Reading a nanobody interface with a Nitrospirota phosphatase

The target, a protein-tyrosine-phosphatase from Nitrospirota (possibly one domain of it): MGVGSLLDVTSVGILRGRPRGCRSPAGGIMGNIENRPSGKPQSVLFVCTGNIFRSVTAEYALKARLGTDTSYVVSSAGIDAKAQSMHEWVLARLREKGADPTSHVQRQLTEELIEAADFIIAMGRNHQAYIREEYGQDVPLFNQICLGHDKPILDLHEAIPDWETDPERARAYVCSVIDTIWTTAPALLSRLR

The starting nanobody: QVQLQESGGGLVQAGGSLRLSCAASGNINRNDPMGWYRQAPGKEREFVASILADGISYYADSVKGRFTISRDNAKNTVYLQMNSLKPEDTAVYYCAVVKIFTRPSLRVTYYWGQGTQVTVSS

Co-folded model of the target and the binder:
């Protein structure tokens, strides 16, 4: 009705402070047609270890569900984001979902990112523990919010320590984690609203 | 506050079936996930199944294909249909509601029922 898409996101990182701490310049802006409810976007931060698998999947899954909805700004970071490539299985599976993670840049979790986020969600228990120890915050697990149970999402090497010797099983695990996160991350929106 | 009342436990022979029910009342949002956990003697409480408001459900590997969780949102009641029961399923079964609070910060709280005993004999 009326106008097509509008490119107008002033992403803001923090609910109570200055919400525009993190920038996600997706592009353009446009005119005024039917006004949407305006308000400061709330920021969602997913945290895992390397920021190349679990938290990235959650970020892209939620972004895909939001589409042009600007109510939330979604990002991810890792507690130990050493420079390394996203594994080809992760990249391929996300592409099958319609995401293009080739522009993803790993981010080390910092106090600034913690302070800018309105909602912080850990993928695993070690990420919860790190955030409590380093930043004094208790944060929930992804599975508690999205699936209603308290198990962490394990990294490949945690689930299959000798995964290099059984690549079919390893790839199946990676794909199953991506599929589960992709299917369930949208539940977060109904929980936050 | 949240109140959870389980029913349907009992003694059953291996291969049999039971249906557990859990009625939730009090401060319940229909979007709050509900589920079942169990605790056998000498073991930690373990996840059995959960269900979201839209009917999407998840199961522990040990019960997949044998147990079915379902939900009646109008009654705020969750059910666990347990088929092909094995002695290893013997436990106290707890209903749970996972509530989410967004203020002052995002956090999760579990509310538990008192549990219902399920005993599977051979």
């Amino acid at each position: 009705m009326g106008v097509g898409s509008l490119l107008d996101v002033t992403s803001v990182g923090i609910l109570r402070g200055r919400p525009r701490g993190c920038r996600s310049p997706a592009g353009g802006i446009m005119g005024n047609i039917e006004n949407r409810p305006s308000g400061k976007p709330q920021s969602v931060l997913f945290v895992c270890t390397g920021n190349i698998f679990r938290s990235v999947t959650a970020e892209y899954a939620l972004k895909a569900r939001l589409g042009t909805d600007t109510s939330y700004v979604v990002s991810s970071a890792g507690i130990d984001a050493k420079a390394q490539s996203m594994h080809e299985w992760v990249l391929a599976r996300l592409r099958e979902k319609g995401a293009d993670p080739t522009s993803h840049v790993q981010r080390q979790l910092t106090e600034e990112l913690i302070e800018a986020a309105d909602f912080i969600i850990a993928m695993g228990r070690n990420h919860q523990a790190y955030i409590r120890e380093e930043y004094g915050q208790d944060v929930p697990l992804f599975n508690q919010i999205c699936l209603g149970h308290d198990k962490p999402i394990l990294d490949l090497h945690e689930a299959i320590p000798d995964w290099e010797t059984d690549p079919e099983r390893a790839r199946a695990y990676v794909c199953s984690v991506i599929d589960t996160i992709w299917t369930t991350a949208p539940a977060l929106l109904s929980r936050l609203r | 506050q949240v109140q959870l009342q389980e029913s349907g436990g009992g003694l059953v022979q291996a291969g049999g079936s039971l249906r557990l029910s859990c009625a939730a009342s009090g401060n319940i949002n229909r979007n709050d996930p509900m589920g079942w956990y169990r605790q056998a003697p000498g073991k930690e409480r373990e996840f059995v199944a959960s269900i979201l408001a839209d009917g999407i459900s998840y199961y522990a590997d040990s019960v997949k294909g044998r147990f079915t969780i379902s939900r009646d949102n109008a009654k705020n009641t969750v059910y666990l249909q347990m088929n092909s029961l094995k002695p290893e399923d013997t436990a106290v079964y707890y209903c749970a509601v996972v509530k989410i609070f967004t203020r002052p910060s995002l956090r999760v709280t579990y509310y538990w029922g008192q549990g219902t005993q399920v005993t599977v004999s051979s």

The site on the target joins a helical stretch, Gln144 to Leu147, and the loop at Gly148 to helical residues around Ala187 and Arg191. To one side lie Phe119, on a strand, and loop residues Gln137 and Pro140. Numbering is sequential along each chain rather than by an antibody scheme, and substitutions are always in the nanobody. Every structure and outcome here is computed, not measured. Each mutant is compared with the working design, the best so far.

1. In CDR3, leucine goes in place of Ile100, which touches target Ile145 and Arg191, and arginine in place of Ser105, which has no steady partner. The mutant ranks higher and becomes the working design. Leu100 keeps both partners, while Arg105 reaches target Gln137. Either the altered branching or the longer reach could help, since the two arrive together.

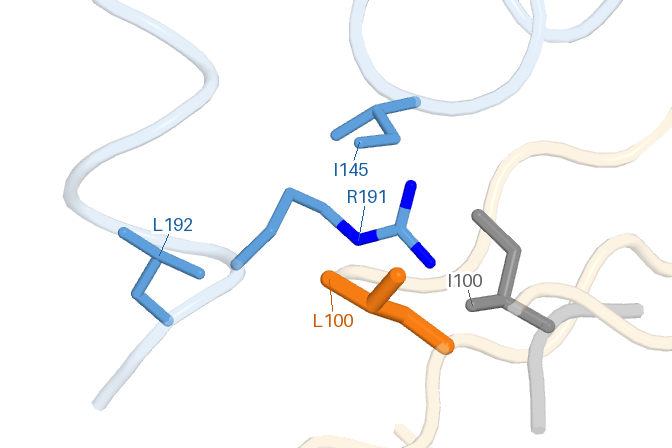
Leucine in place of Ile100 near Ile145 and Arg191, with the old side chain gray, the new one orange and target residues blue. These views use one predicted model apiece and draw its polar contacts as dashes; the text follows the consensus of the predictions, so the two can differ.

2. Tyrosine goes in place of CDR1's Pro33, which meets target Gly148 and Arg191. In CDR2, leucine replaces Ser50, which touches Gly148 and hydrogen-bonds to the Leu147 backbone, and methionine replaces Tyr58, which meets Leu147, His149 and Thr184. Predicted affinity falls. Tyr33 bonds to the target's Cys146 backbone, but Met58 retains only Leu147, and Leu50 has no hydroxyl for serine's bond. Those losses may outweigh the gain.

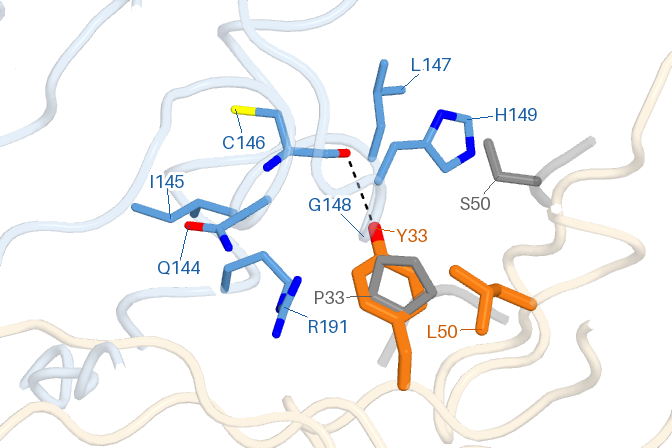
Tyrosine in place of Pro33 and leucine in place of Ser50, near target Cys146, Leu147 and Gly148.

3. Threonine goes in place of CDR1's Asn31, whose backbone bonds to target Arg191; leucine in place of Pro33, beside Gly148 and Arg191; and proline in place of CDR3's Leu106, against Phe119, Ile121 and Pro140. The combination is predicted to be advantageous and is carried forward. Thr31 also leans on Arg191, Leu33 adds Leu147, and Pro106 keeps only Phe119. The nanobody resettles so that its Tyr37 and Tyr110 bond to the target's Gly148 backbone, which may explain the gain.

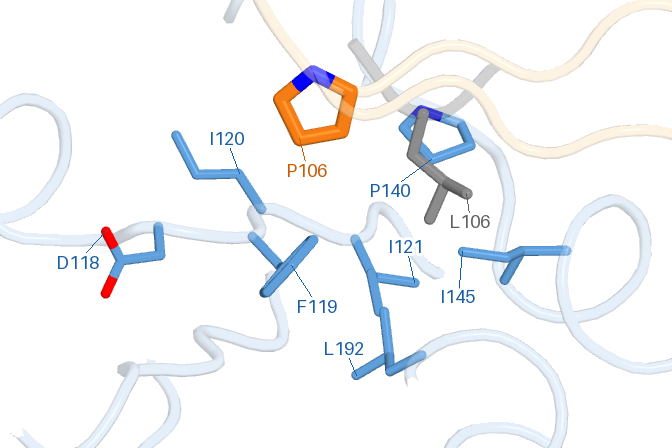
Proline in place of Leu106, near target Phe119, Ile121 and Pro140.

4. Phenylalanine goes in place of Leu33, which touches target Leu147, Gly148 and Arg191, and serine in place of CDR3's Thr102, which touches Phe119. This mutant ranks far lower. Phe33 adds Cys146, but Ser102 loses its partner and the nanobody's Tyr110 trades its Gly148 bond for one to Asp150. The ring may displace the nanobody, and threonine's methyl group may be missed.

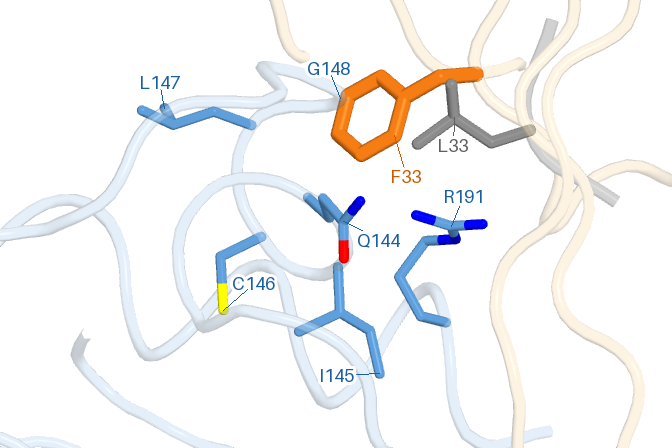
Phenylalanine in place of Leu33, near target Cys146, Leu147, Gly148 and Arg191.

5. Serine goes in place of Thr31, at target Arg191; phenylalanine in place of CDR2's Leu52, at Ala187; and aspartate in place of CDR3's Tyr110, which touches Gln144 and bonds to Gly148. The mutant is predicted to bind worse. It docks differently, with Phe52 against Ile145, Gly148 and Arg191, Ser31 lacking the backbone bond, and Asp110 without a steady partner. Aspartate is probably too short to do tyrosine's job.

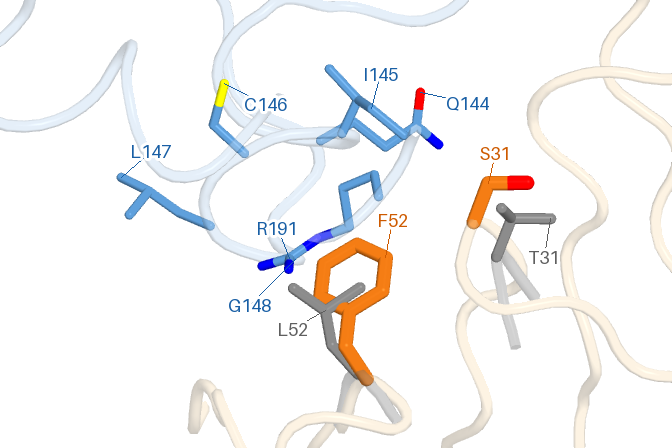
Phenylalanine in place of Leu52 and serine in place of Thr31 near target Ile145, Gly148 and Arg191, with the old binder laid onto the new pose.

6. Valine goes in place of Tyr58, which rests on target Leu147, and tyrosine in place of Pro106, which rests on Phe119. Together they are predicted to weaken binding. Val58 keeps Leu147, and Tyr106 adds Pro140 and a bond to the Ile120 backbone. However, the nanobody's Thr102, Arg105 and Val108 each lose a contact, suggesting that the ring unsettles CDR3.

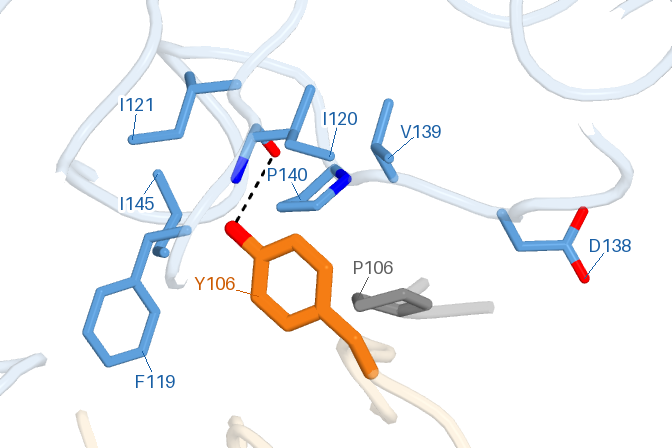
Tyrosine in place of Pro106, near target Phe119, Ile120 and Pro140.

7. Aspartate goes in place of Ser50 and arginine in place of Tyr58, both partners of target Leu147, with methionine in place of Leu100, beside Ile145 and Arg191. The set is predicted to be severely damaging. No reliable arrangement of the complex emerges, so new contacts cannot be read. Burying charges beside a leucine is one plausible cost.

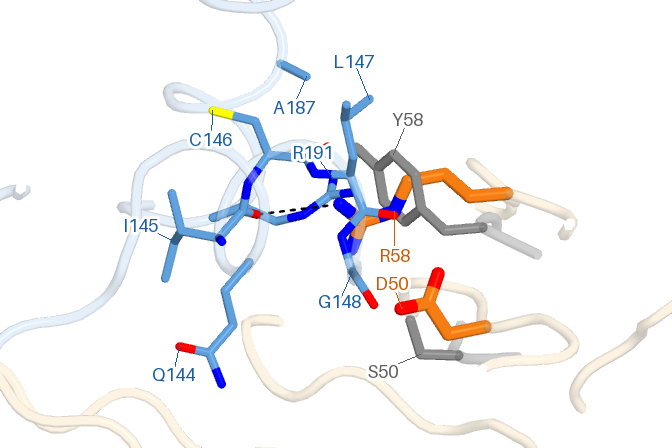
Arginine in place of Tyr58 and aspartate in place of Ser50, near target Cys146, Leu147 and Gly148.

8. Asparagine returns in place of Thr31, at target Arg191, and tryptophan goes in place of Ser50, which bonds to the Leu147 backbone. Predicted affinity falls sharply. Asn31 gains a bond to the Arg191 backbone, and Trp50 bonds to that of Cys146. Yet the nanobody's Leu33, Arg105 and Val108 lose contacts, as though the indole pries the surfaces out of register.

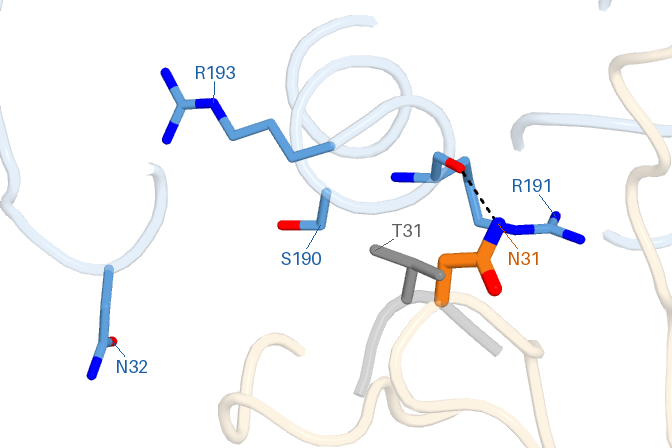
Asparagine in place of Thr31, near target Ser190, Arg191 and Arg193.

9. Histidine goes in place of Tyr58, against target Leu147, and glutamine in place of Leu100, against Ile145 and Arg191. The result ranks much lower. His58 retains Leu147, but Gln100 loses Arg191, and the nanobody's Val108 and Tyr110 leave Gln144. A polar amide probably suits the greasy surface of Ile145 poorly.

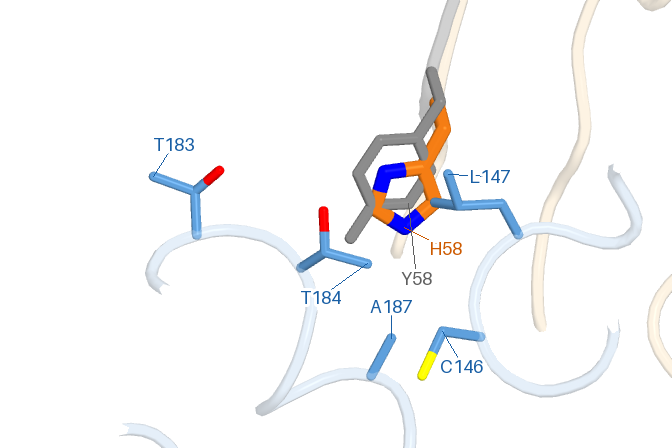
Histidine in place of Tyr58, near target Leu147, Thr184 and Ala187.

10. Isoleucine goes in place of Ser50, bonded to the target's Leu147 backbone, and tryptophan in place of Leu100, between Ile145 and Arg191. The mutant is predicted to bind far worse. Ile50 touches Leu147 without bonding. Trp100 extends to Phe119, Leu188 and Leu192, while the nanobody's Arg105, Pro106 and Val108 lose contacts. Its bulk seems to come at its neighbors' expense.

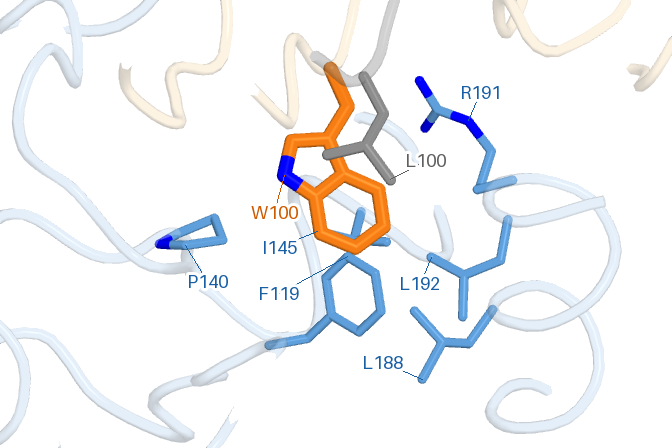
Tryptophan in place of Leu100, near target Phe119, Ile145, Leu188 and Leu192.

11. In CDR3, alanine goes in place of Val98, whose backbone bonds to target Arg191, and serine in place of Arg105, which here bonds to Gln137. These substitutions are predicted to weaken binding greatly. Ala98 preserves the backbone bond, but Ser105 has no steady partner and the nanobody's Thr102 leaves Phe119. Arginine's reach may steady the loop, though the smaller residue at 98 could also matter.

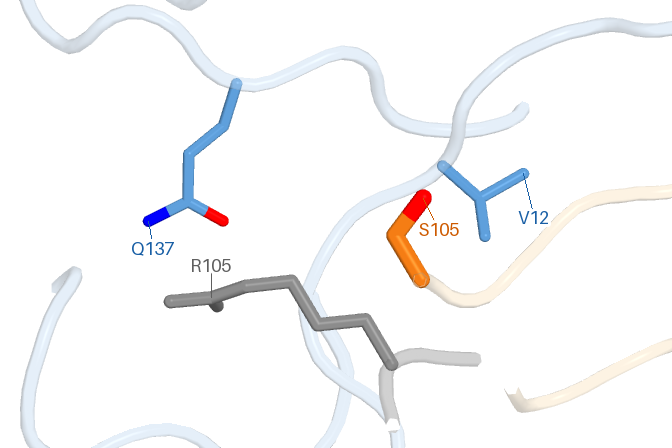
Serine in place of Arg105, near target Val12 and Gln137.

12. Isoleucine goes in place of Leu33, at target Leu147, Gly148 and Arg191; tryptophan in place of Leu52, at Ala187; and isoleucine in place of Arg105, at Gln137. Predicted affinity falls steeply. Ile33 keeps its partners and Trp52 spreads to Cys146, Ser190 and Arg191, but Ile105 only grazes Asp138. Losing the Gln137 bond and crowding the helix are both possible causes.

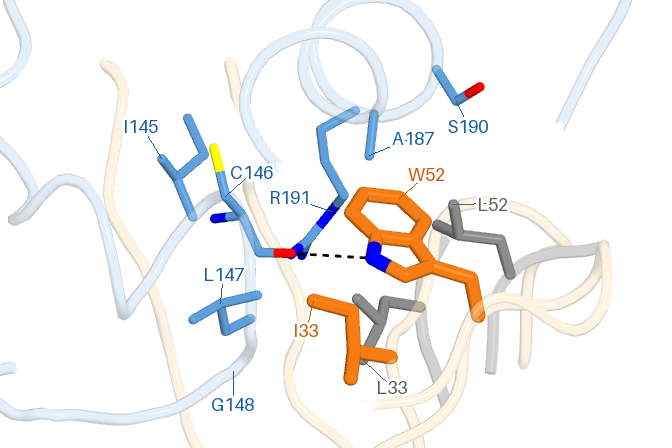
Isoleucine in place of Leu33 and tryptophan in place of Leu52, near target Leu147, Ala187 and Arg191.

13. Phenylalanine goes in place of CDR2's Ile56 and lysine in place of CDR3's Arg103, neither of which has a steady target contact. The pair is predicted to strengthen binding, and this becomes the working design. Phe56 settles against target Leu147 and Ala187, while Lys103 stays free. The ring's cover of that nonpolar patch is the likelier cause, although it is not tested alone.

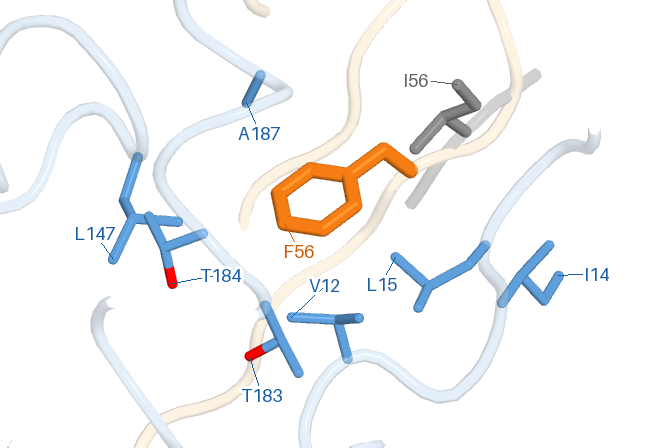
Phenylalanine in place of Ile56, near target Leu147, Thr184 and Ala187.

14. Tryptophan goes in place of Leu33, now touching target Leu147 and Gly148, and phenylalanine in place of Tyr110, which meets Gln144 and bonds to Gly148. This is predicted to be highly damaging. Trp33 bonds to the Ile145 backbone, but Phe110, lacking a hydroxyl, moves to Asp150. The nanobody's Asp54 also loses its bond to target Ser190. Crowding and the missing hydroxyl may both contribute.

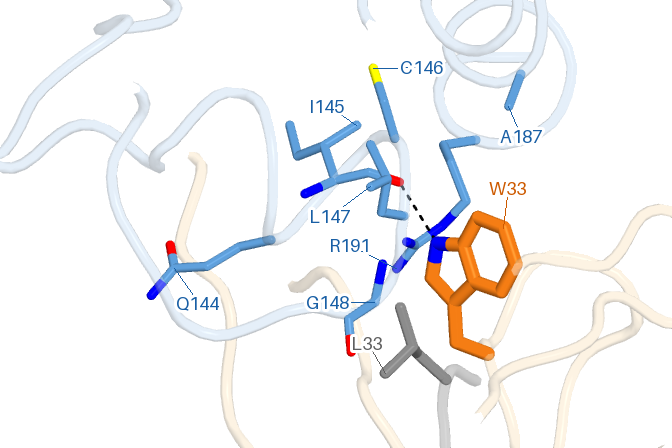
Tryptophan in place of Leu33, near target Ile145, Leu147, Gly148 and Arg191.

15. Phenylalanine goes in place of Leu33, beside target Leu147 and Gly148, and arginine in place of Ser50, bonded to Leu147. The mutant ranks far below the working design. Phe33 touches more of the target and Arg50 bonds to the Cys146 backbone instead, but the nanobody's Phe47 leaves Gly148 and its Phe56 leaves Leu147. The space probably cannot take such large side chains without rearranging.

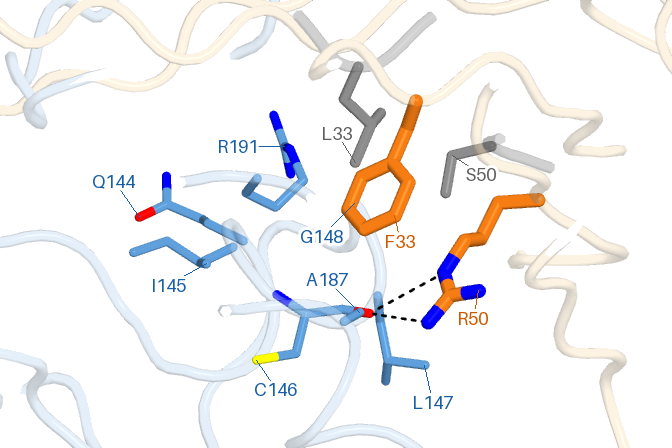
Phenylalanine in place of Leu33 and arginine in place of Ser50, near target Cys146, Leu147 and Gly148.

16. In CDR2, tyrosine goes in place of Gly55, which has no steady partner, and isoleucine in place of Tyr58, on target Leu147. Binding is predicted to be much worse. Tyr55 just brushes Ser190 and Ile58 keeps Leu147, while the nanobody's Leu33 and Phe47 lose Gly148. Glycine may permit a turn that tyrosine strains, though the contacts do not show this.

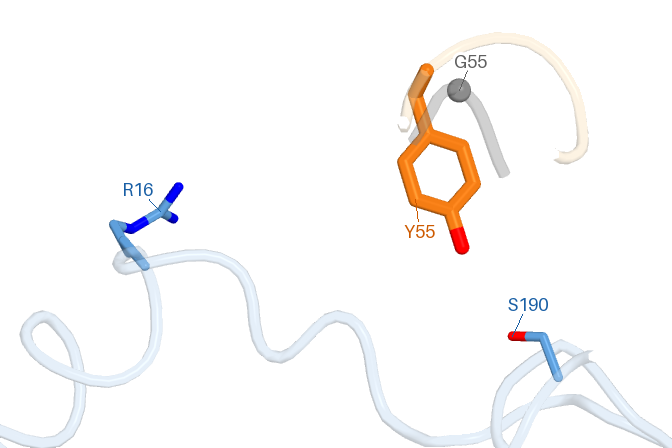
Tyrosine in place of Gly55, near target Arg16 and Ser190.

17. Phenylalanine goes in place of Tyr58, on target Leu147; isoleucine in place of Leu100, on Ile145 and Arg191; and valine in place of Thr102, on Phe119. Predicted affinity falls a long way. Phe58 adds Thr184 and Ala187, Ile100 keeps its partners, and Val102 only skims Phe119. These modest contact changes do not explain so large a drop.

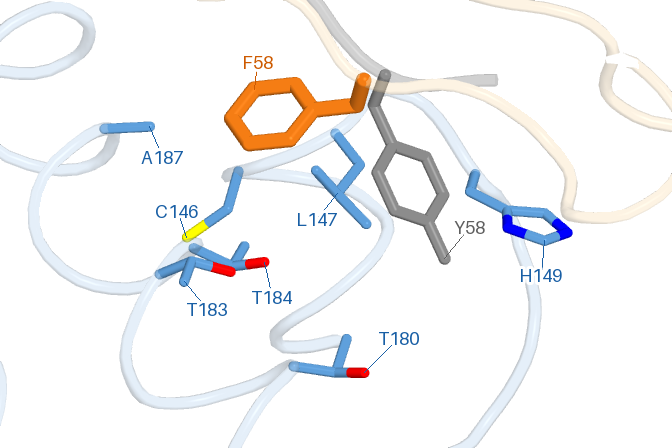
Phenylalanine in place of Tyr58, near target Leu147, Thr184 and Ala187.

18. Asparagine goes in place of Tyr58, on target Leu147, and leucine in place of Pro106, on Phe119. The pair is predicted to be tolerated, ranking about level, and the working design stays. Asn58 keeps Leu147, and Leu106 adds Ile121, Pro140 and Ile145. Both substitutions may be neutral, or one may offset the other.

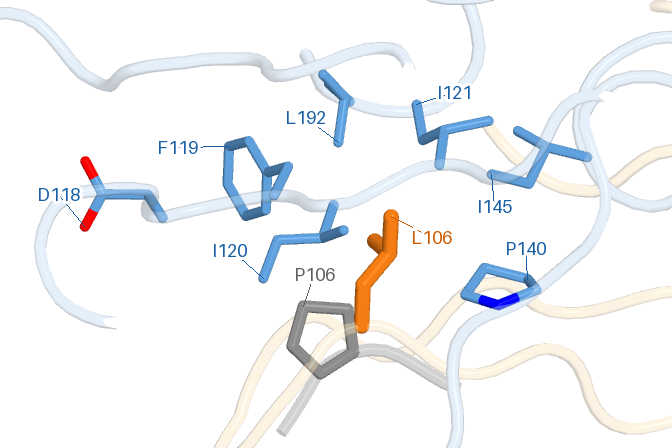
Leucine in place of Pro106, near target Phe119, Ile121, Pro140 and Ile145.

The best design is mutant 13, which ranks far above the start and has a confidently predicted interface. It carries Thr31, Leu33, Phe56, Leu100, Lys103, Arg105 and Pro106, accumulated through mutants 1, 3 and 13.

Its sequence: QVQLQESGGGLVQAGGSLRLSCAASGNINRTDLMGWYRQAPGKEREFVASILADGFSYYADSVKGRFTISRDNAKNTVYLQMNSLKPEDTAVYYCAVVKLFTKPRPRVTYYWGQGTQVTVSS

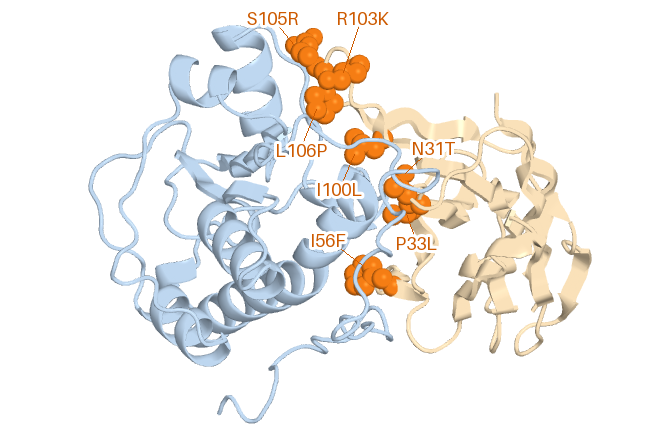
The final complex, with the target pale blue, the nanobody pale orange and side chains that differ from the start as orange spheres.

Because substitutions always come in groups, each position's preference is an inference. Around target Leu147 and Gly148, the predictions favor hydrogen bonds to the backbone from a small serine at nanobody position 50 and tyrosines at 37 and 110. They favor leucine at 33, and phenylalanine at 56 and leucine at 52 to cover target Ala187. Tyrosine serves at 58, though asparagine is tolerated alongside Leu106.

Target Arg191 is held by the backbones of nanobody Thr31 and Val98, with Leu100 lying against it and Ile145. Farther out, the predictions favor Thr102 and proline or possibly leucine at 106 against target Phe119, and a long arginine at 105 reaching Gln137.

They disfavor aromatic rings at nanobody positions 33 and 52, anything tried in place of Ser50 or Gly55, polar or oversized residues at 100, and loss of the tyrosine at 110. The modelled site rewards a side chain that adds contact while leaving its neighbors' contacts intact.